The target is a PqqD family protein from Halomonas.

Target sequence: MMINSGSIVRRNPVIIAAGVDEEIVMMSSDCGQYFGLSSVAAHIWRLMEEPVRIDTLVELLCEHYDIDPASCEADTLDFAKKMLDAGLFEEINY

Starting nanobody binder, numbered sequentially along the chain: EVQLVESGGGLVQAGGSLRLSCVASGITISRNELAWYRQPPGNERDWVATIYMGLATYADSVKGRFTVSRDNAKNTLYLQMNSLEPEDTATYYCWDEDAGIWGQGTLVTVSS

This is the structural model for those sequences.
């Protein structure tokens, strides 16, 4: 899956999610896969009531890491790709 | 020296709980893709759970019973195992995908 910092993502509507303390427990309604979100990932999920650009995700995640900006951006793009590959995010193309 | 060291294994009765730890030294694991695997006696090593940047995924055989987490301040990966079954008996290994290293393993025995 090819994405970049200008890509727009949203929560995949097939995901059933429930909060448990500070974490989120998740299941895909169409294939039954089971996931957990914690830490900054859970916070990002809760903030995504609307679609978000990947560069916004970069900003949010890099606030939680004290590392060089290029490494932080690379990690955030990889995180977004993993969320898309897992089916938790879905890309919006206009 | 870069090392992963598992602990917390032991003998537990079915229905019980255990918490495994994997302490990393010589590397910082906070941004790494980390996993738990297990090797039942006489069998191959099977994937159990993975965590990356707060996203946790689980094998079907453990979903709802096991929880993987990470404490970055302690450079430690955890596996909370609840509702243990005899089929969970195995040596549990932690794996750092980025560093390409395994821990030495910790034995979990679940008795009926």
């Amino acid at each position: 899956m090819m994405i970049n910092s200008g890509s727009i993502v949203r929560r995949n509507p097939v995901i059933i999610a429930a909060g448990v303390d500070e974490e989120i427990v998740m299941m895909s309604s169409d294939c039954g896969q089971y996931f957990g979100l914690s830490s900054v990932a859970a916070h990002i999920w809760r903030l995504m009531e609307e679609p978000v650009r990947i560069d916004t995700l970069v900003e949010l995640l890099c606030e939680h890491y004290d590392i060089d900006p290029a490494s932080c951006e690379a990690d955030t793009l990889d995180f977004a790709k993993k969320m898309l590959d897992a089916g938790l995010f879905e890309e919006i193309n206009y | 020296e870069v090392q992963l060291v598992e602990s917390g294994g032991g003998l537990v009765q079915a229905g019980g709980s255990l918490r495994l730890s994997c302490v990393a030294s010589g590397i910082t694991i906070s941004r790494n893709e980390l996993a738990w695997y297990r090797q039942p006696p006489g069998n191959e090593r099977d994937w159990v759970a993975t965590i990356y940047m707060g996203l946790a995924t689980y094998a079907d055989s453990v979903k709802g019973r096991f929880t993987v987490s990470r404490d970055n301040a302690k450079n430690t990966l955890y596996l909370q195992m609840n509702s243990l079954e005899p089929e969970d008996t195995a040596t549990y290994y932690c794996w750092d995908e980025d560093a390409g290293i395994w821990g030495q393993g910790t034995l979990v025995t679940v008795s009926s």

Every structure and every shift in binding described here comes from computation, not measurement.

## Step 1: I51L, Y52L, Y58N

Problem: What happens when the binder's CDR2 loop takes I51L, Y52L and Y58N together?

Solution: Computed binding drops sharply, and no reliable pose emerges. Ile51 only grazed target Ser38, but Tyr52 hydrogen-bonded to Asp78 and packed against Asp78, Phe79 and Lys82, while Tyr58 rested on Tyr34. Losing both rings is a plausible cause, though the changes cannot be separated.

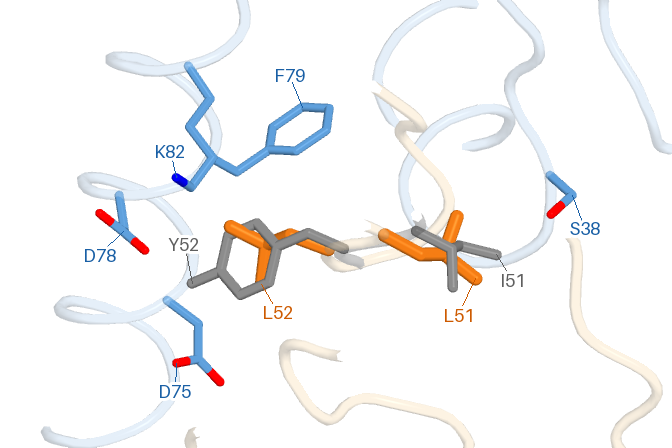
Y52L and I51L near target Ser38, Asp78, Phe79 and Lys82, with old side chains gray, new ones orange and target residues blue. In every panel, a dashed line is a polar contact in that particular model; only those that persist from model to model count as bonds in the text.

## Step 2: T57M

Problem: Does T57M, a longer side chain in CDR2, alter binding?

Solution: Predicted binding is essentially unchanged, so the starting design remains the current lead. Methionine lies against target Phe35 as threonine did, finding no new partner. Binder Tyr52 loses its hydrogen bond to Asp78, hinting that this bond matters little.

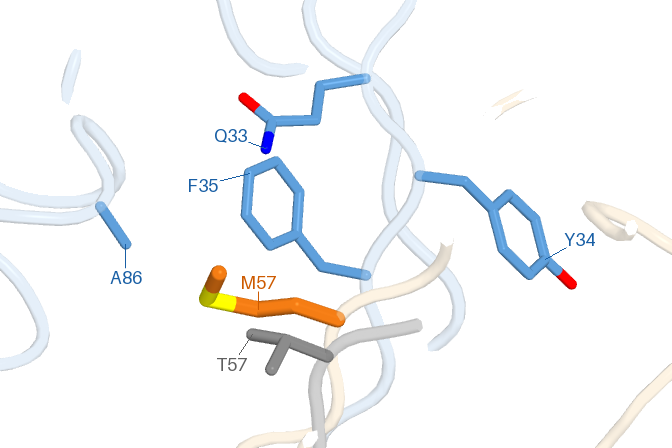
T57M beside target Gln33, Tyr34 and Phe35.

## Step 3: G54L

Problem: How does CDR2 respond to G54L?

Solution: The variant is predicted to bind far more weakly and cannot be placed with confidence. Gly54 made a backbone-to-backbone hydrogen bond with target Ser38. A bulky, nonpolar side chain probably fits poorly so close to the target's polar backbone.

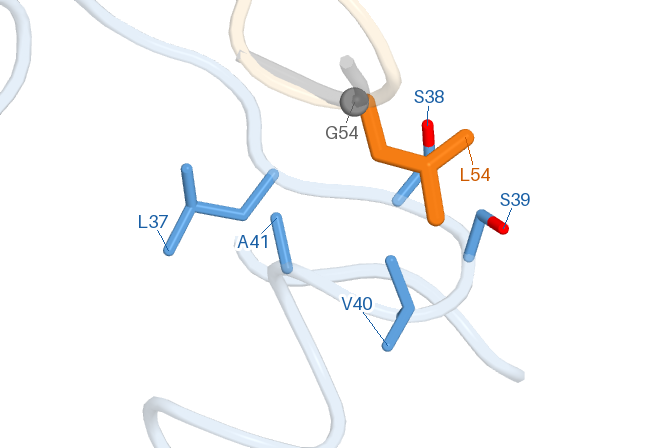
G54L laid onto the earlier design's pose, near target Ser38, Val40 and Ala41.

## Step 4: Y52P

Problem: What does Y52P do on its own?

Solution: It is predicted to destabilize the complex severely, leaving the pose uncertain. Proline removes the ring that lay against target Asp78, Phe79 and Lys82. It also restricts the backbone, which may distort CDR2.

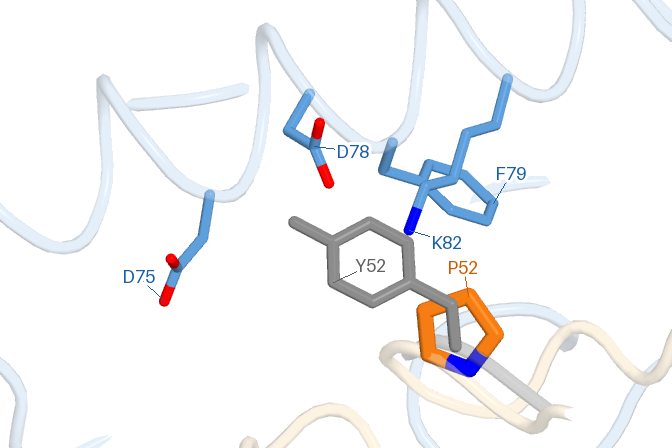
Y52P near target Asp78, Phe79 and Lys82.

## Step 5: G54D, A56Y, T57W

Problem: What follows from combining G54D, A56Y and T57W in CDR2?

Solution: Computed binding goes up, and this becomes the current lead. Asp54 keeps the backbone bond to target Ser38, packs against Ser38 and Ala41, and hydrogen-bonds to the backbone of Val40. Aspartate often caps the start of a helix this way, which may explain why it is accommodated where leucine was not.

Tyr56 retains alanine's backbone bond and packing with target Gly36, adding contact with Leu37 and Glu23 and a hydrogen bond to the latter. Trp57 reaches Lys82 as well as Phe35. Binder Tyr52, meanwhile, lets go of Asp78 and Phe79. The credit belongs to the three changes jointly.

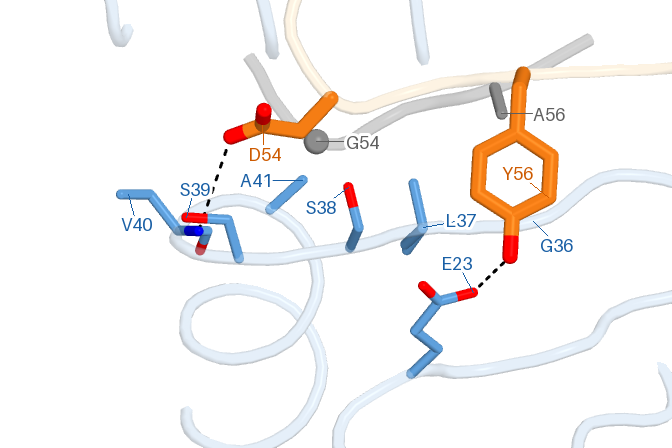
A56Y and G54D with target Glu23, Gly36, Leu37, Ser38 and Val40.

## Step 6: D54Q, L55I, Y56E

Problem: How does the current lead fare with D54Q, L55I and Y56E?

Solution: The variant is far inferior by the score, with no dependable pose. Glutamine may be too long to replace Asp54 at target Val40. Isoleucine reshapes the side chain that sat among Phe35, Leu37, Lys82 and Met83, and Glu56 would bring negative charge toward Glu23. Any of these could contribute.

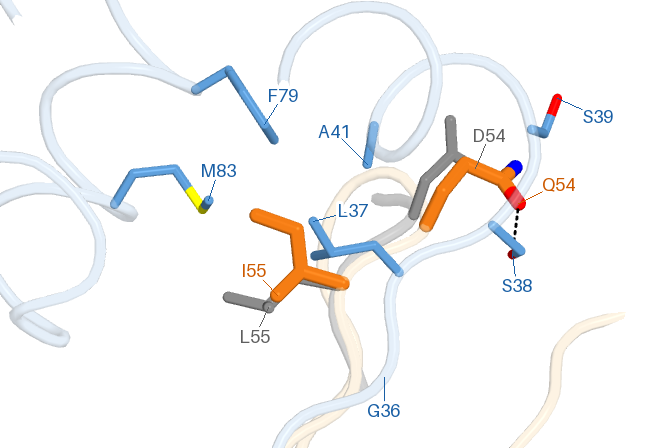
L55I and D54Q near target Leu37, Ser38, Ala41 and Met83.

## Step 7: W57Y, Y58M

Problem: What is the effect of W57Y with Y58M, at the end of CDR2?

Solution: The pair is predicted to bind more weakly. Tyr57 still touches target Phe35 but lacks tryptophan's reach to Lys82. Met58 keeps the packing on Tyr34 but loses the backbone hydrogen bond to Gln33. A new contact between binder Leu55 and target Leu88 apparently does not compensate.

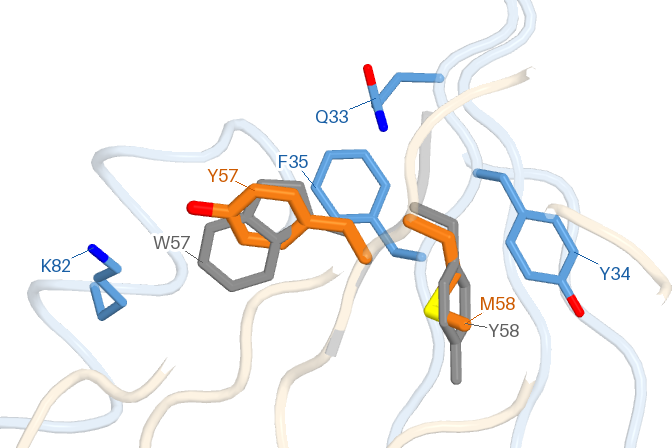
W57Y and Y58M with target Gln33, Tyr34, Phe35 and Lys82.

## Step 8: Y52F

Problem: What comes of removing a single hydroxyl with Y52F?

Solution: The change is predicted to stabilize the complex and joins the current lead. Tyr52 had been touching only target Lys82, whereas phenylalanine packs against Asp78 too. With its hydrogen bond already gone, the hydroxyl probably offered little, and the plain ring may settle better against the helix.

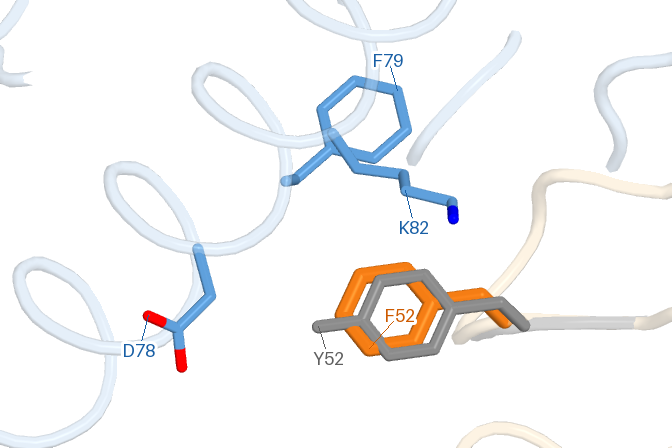
Y52F beside target Asp78, Phe79 and Lys82.

## Step 9: Y58V

Problem: Which way does Y58V move binding?

Solution: Computed binding goes down. Tyr58 packed on target Tyr34 and bonded through its backbone to Gln33, while valine scarcely reaches either. Binder Glu33 also loses its salt bridge to Lys82, and Asp54 its bond to Val40, suggesting that the whole binder shifts.

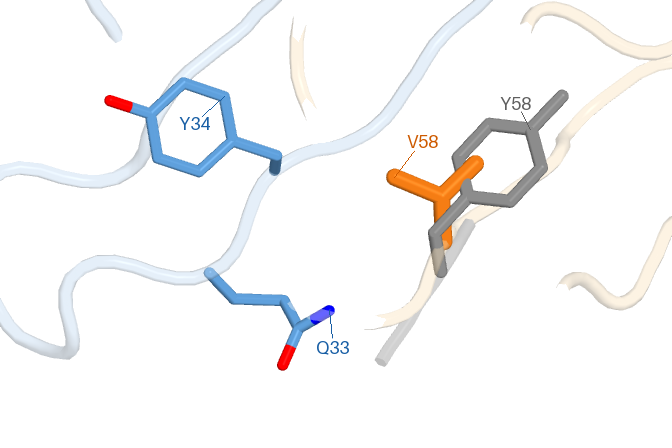
Y58V next to target Gln33 and Tyr34.

## Step 10: S30R, Y58H

Problem: What happens with S30R in CDR1 and Y58H in CDR2?

Solution: The design is superior by the score and becomes the current lead. Ser30 had no stable partner, but arginine forms a salt bridge with target Asp75. Binder Arg31 gains a salt bridge to Asp78 and contact with Ala74, and Met53 now touches Asp78.

His58 gives up the packing on target Tyr34 yet keeps the backbone bond to Gln33, which methionine and valine lost. Added positive charge facing an acidic helix is a reasonable explanation for the gain, but neither change is tested alone.

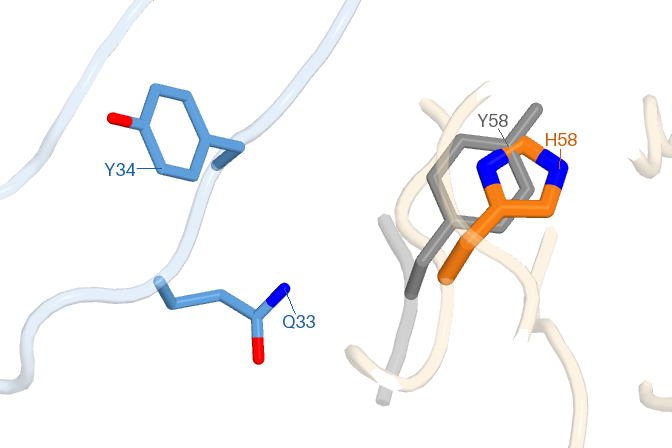
Y58H next to target Gln33 and Tyr34.

## Step 11: R31K, M53F

Problem: How do R31K in CDR1 and M53F in CDR2 act together?

Solution: This design is predicted to bind more tightly, so both changes pass into the current lead. Lys31 keeps the salt bridge to target Asp75 but drops arginine's contacts with Ala74 and Asp78. Phe53 touches Asp75, Asp78 and Phe79, just as methionine did. The contacts do not explain the gain, although a rigid ring may fit Phe79 better.

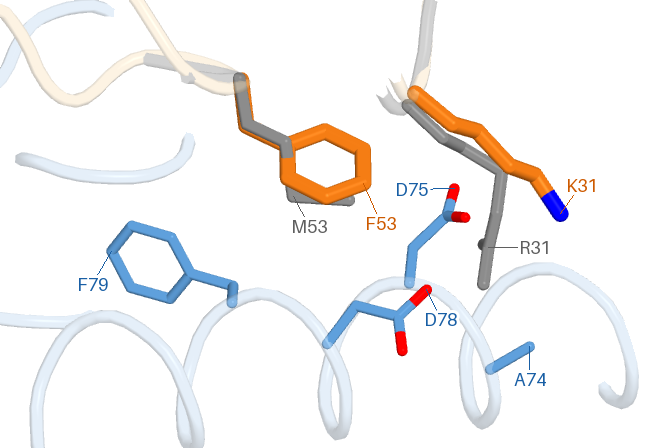
M53F and R31K with target Ala74, Asp75, Asp78 and Phe79.

## Step 12: F52L

Problem: What results from F52L, which exchanges a ring for a branched chain?

Solution: Computed binding falls steeply. Leucine holds on to target Lys82 but not Asp78. Three more binder-to-target contacts vanish: Glu33 with Lys82, Phe53 with Asp75, and Tyr56's packing on Glu23. Others appear, including a salt bridge from binder Lys31 to Asp78, without rescuing it. The flat ring probably helps seat the surrounding residues.

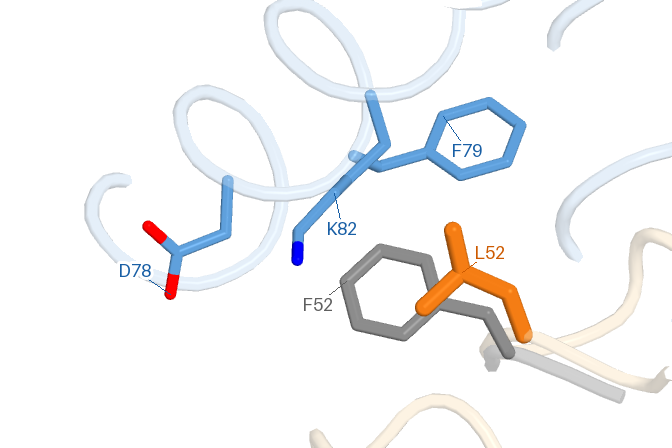
F52L beside target Asp78, Phe79 and Lys82.

## Step 13: R30N, F52Y, F53M

Problem: What if R30N accompanies F52Y and F53M, which restore two starting residues?

Solution: Much weaker binding is predicted. Asn30 cannot replace arginine's salt bridge to target Asp75, and Tyr52 and Met53 both lose contact with Asp78. All three changes seem to loosen the hold on one helix, though their shares are unknown.

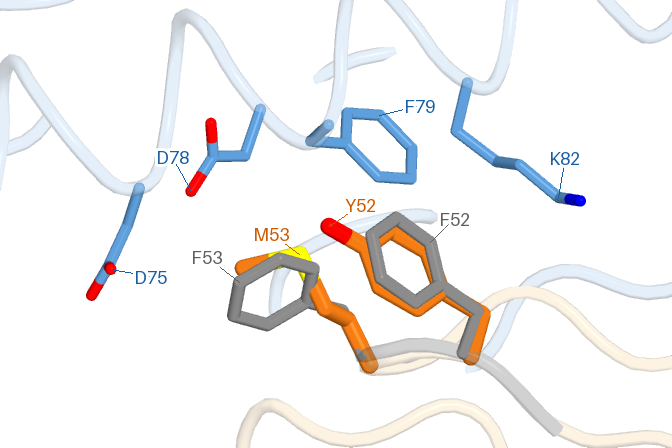
F53M and F52Y with target Asp75, Asp78, Phe79 and Lys82.

## Step 14: Y56S

Problem: How does Y56S, a smaller hydroxyl-bearing residue, compare?

Solution: It is predicted to destabilize the complex greatly. Serine preserves the backbone bond to target Gly36, but the hydrogen bond to Glu23 and the packing on Glu23, Gly36 and Leu37 disappear. This single change suggests that tyrosine's side chain contributes heavily.

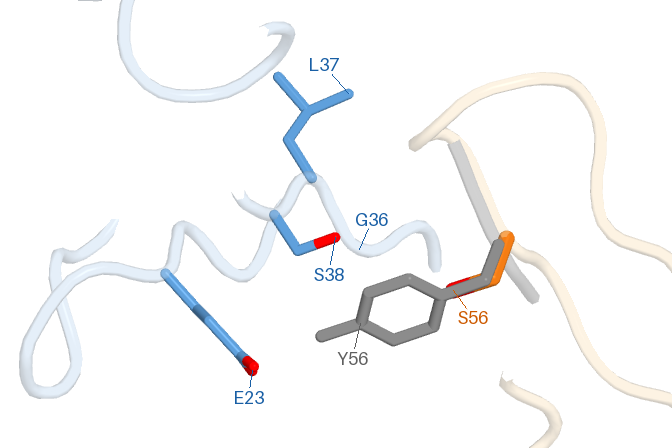
Y56S near target Glu23, Gly36 and Leu37.

## Step 15: K31N, Y56K, W57I

Problem: Where do K31N, Y56K and W57I take the design?

Solution: It is far inferior by the score, and its placement is unresolved. Asn31 lacks the charge that paired with target Asp75, and Ile57 replaces the broad ring that spanned Gln33, Phe35 and Lys82. Lys56 could in principle pair with Glu23, but it sacrifices tyrosine's flat surface. No one change can be singled out.

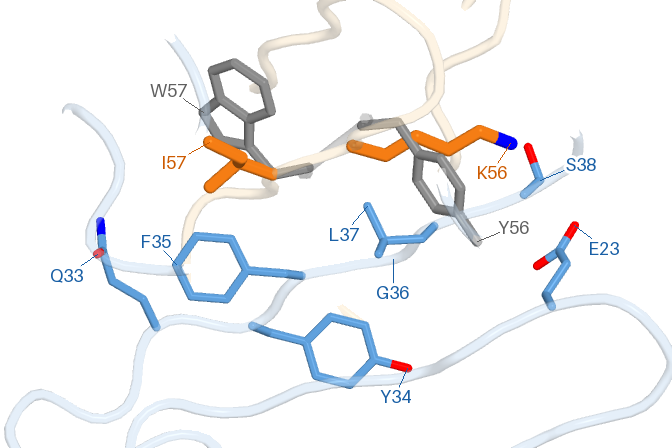
Y56K and W57I near target Glu23, Gln33, Phe35 and Leu37.

## Step 16: F52M, L55N

Problem: What do F52M and L55N do as a pair?

Solution: Computed binding plunges, and no convincing pose is found. Methionine removes the ring against target Asp78 and Lys82. Asparagine puts a polar amide where leucine met Phe35, Leu37, Lys82 and Met83, a largely nonpolar setting that probably suits it poorly.

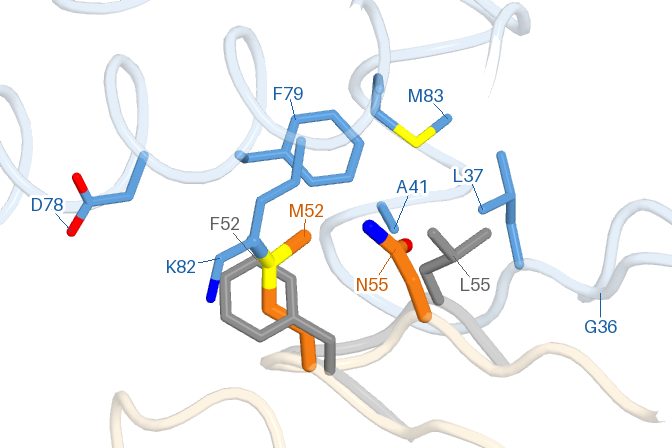
L55N and F52M near target Leu37, Asp78, Lys82 and Met83.

## What the target wants

The best design is the one from step 11, carrying S30R, R31K, Y52F, M53F, G54D, A56Y, T57W and Y58H. It is predicted to bind far more tightly than the start, with a confidently modelled interface.

Final sequence: EVQLVESGGGLVQAGGSLRLSCVASGITIRKNELAWYRQPPGNERDWVATIFFDLYWHADSVKGRFTVSRDNAKNTLYLQMNSLEPEDTATYYCWDEDAGIWGQGTLVTVSS

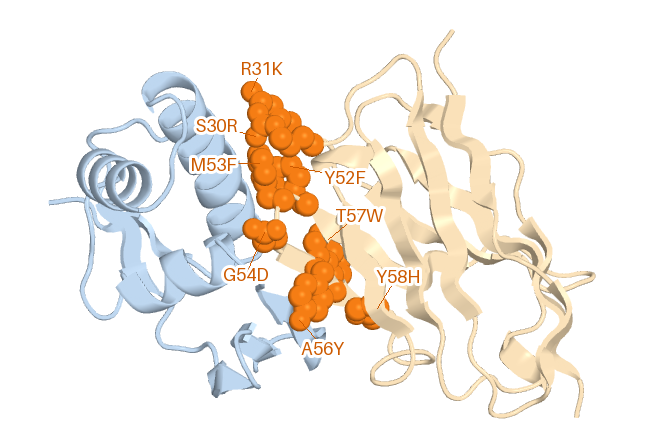
The whole final complex, with the target pale blue, the binder pale orange and side chains that differ from the start as orange spheres.

Against the target's helix, the predictions favor positive side chains at binder positions 30 and 31 facing Asp75, with binder Glu33 paired to Lys82. They favor phenylalanine at 52 and 53, covering Asp78, Phe79 and Lys82, and the original leucine at 55, nestled by Leu37 and Met83.

Along the target's strand and the adjoining loop, they favor backbone hydrogen bonds from binder positions 54, 56 and 58 to Ser38, Gly36 and Gln33. The preferred side chains are aspartate at 54 for the Val40 backbone, tyrosine at 56 for Glu23, tryptophan at 57 across Phe35 and Lys82, and histidine or tyrosine at 58. Several of these preferences rest on combined changes.

The clearest predicted things to avoid, each tested alone, are leucine or proline at 52, leucine at 54, serine at 56 and valine at 58.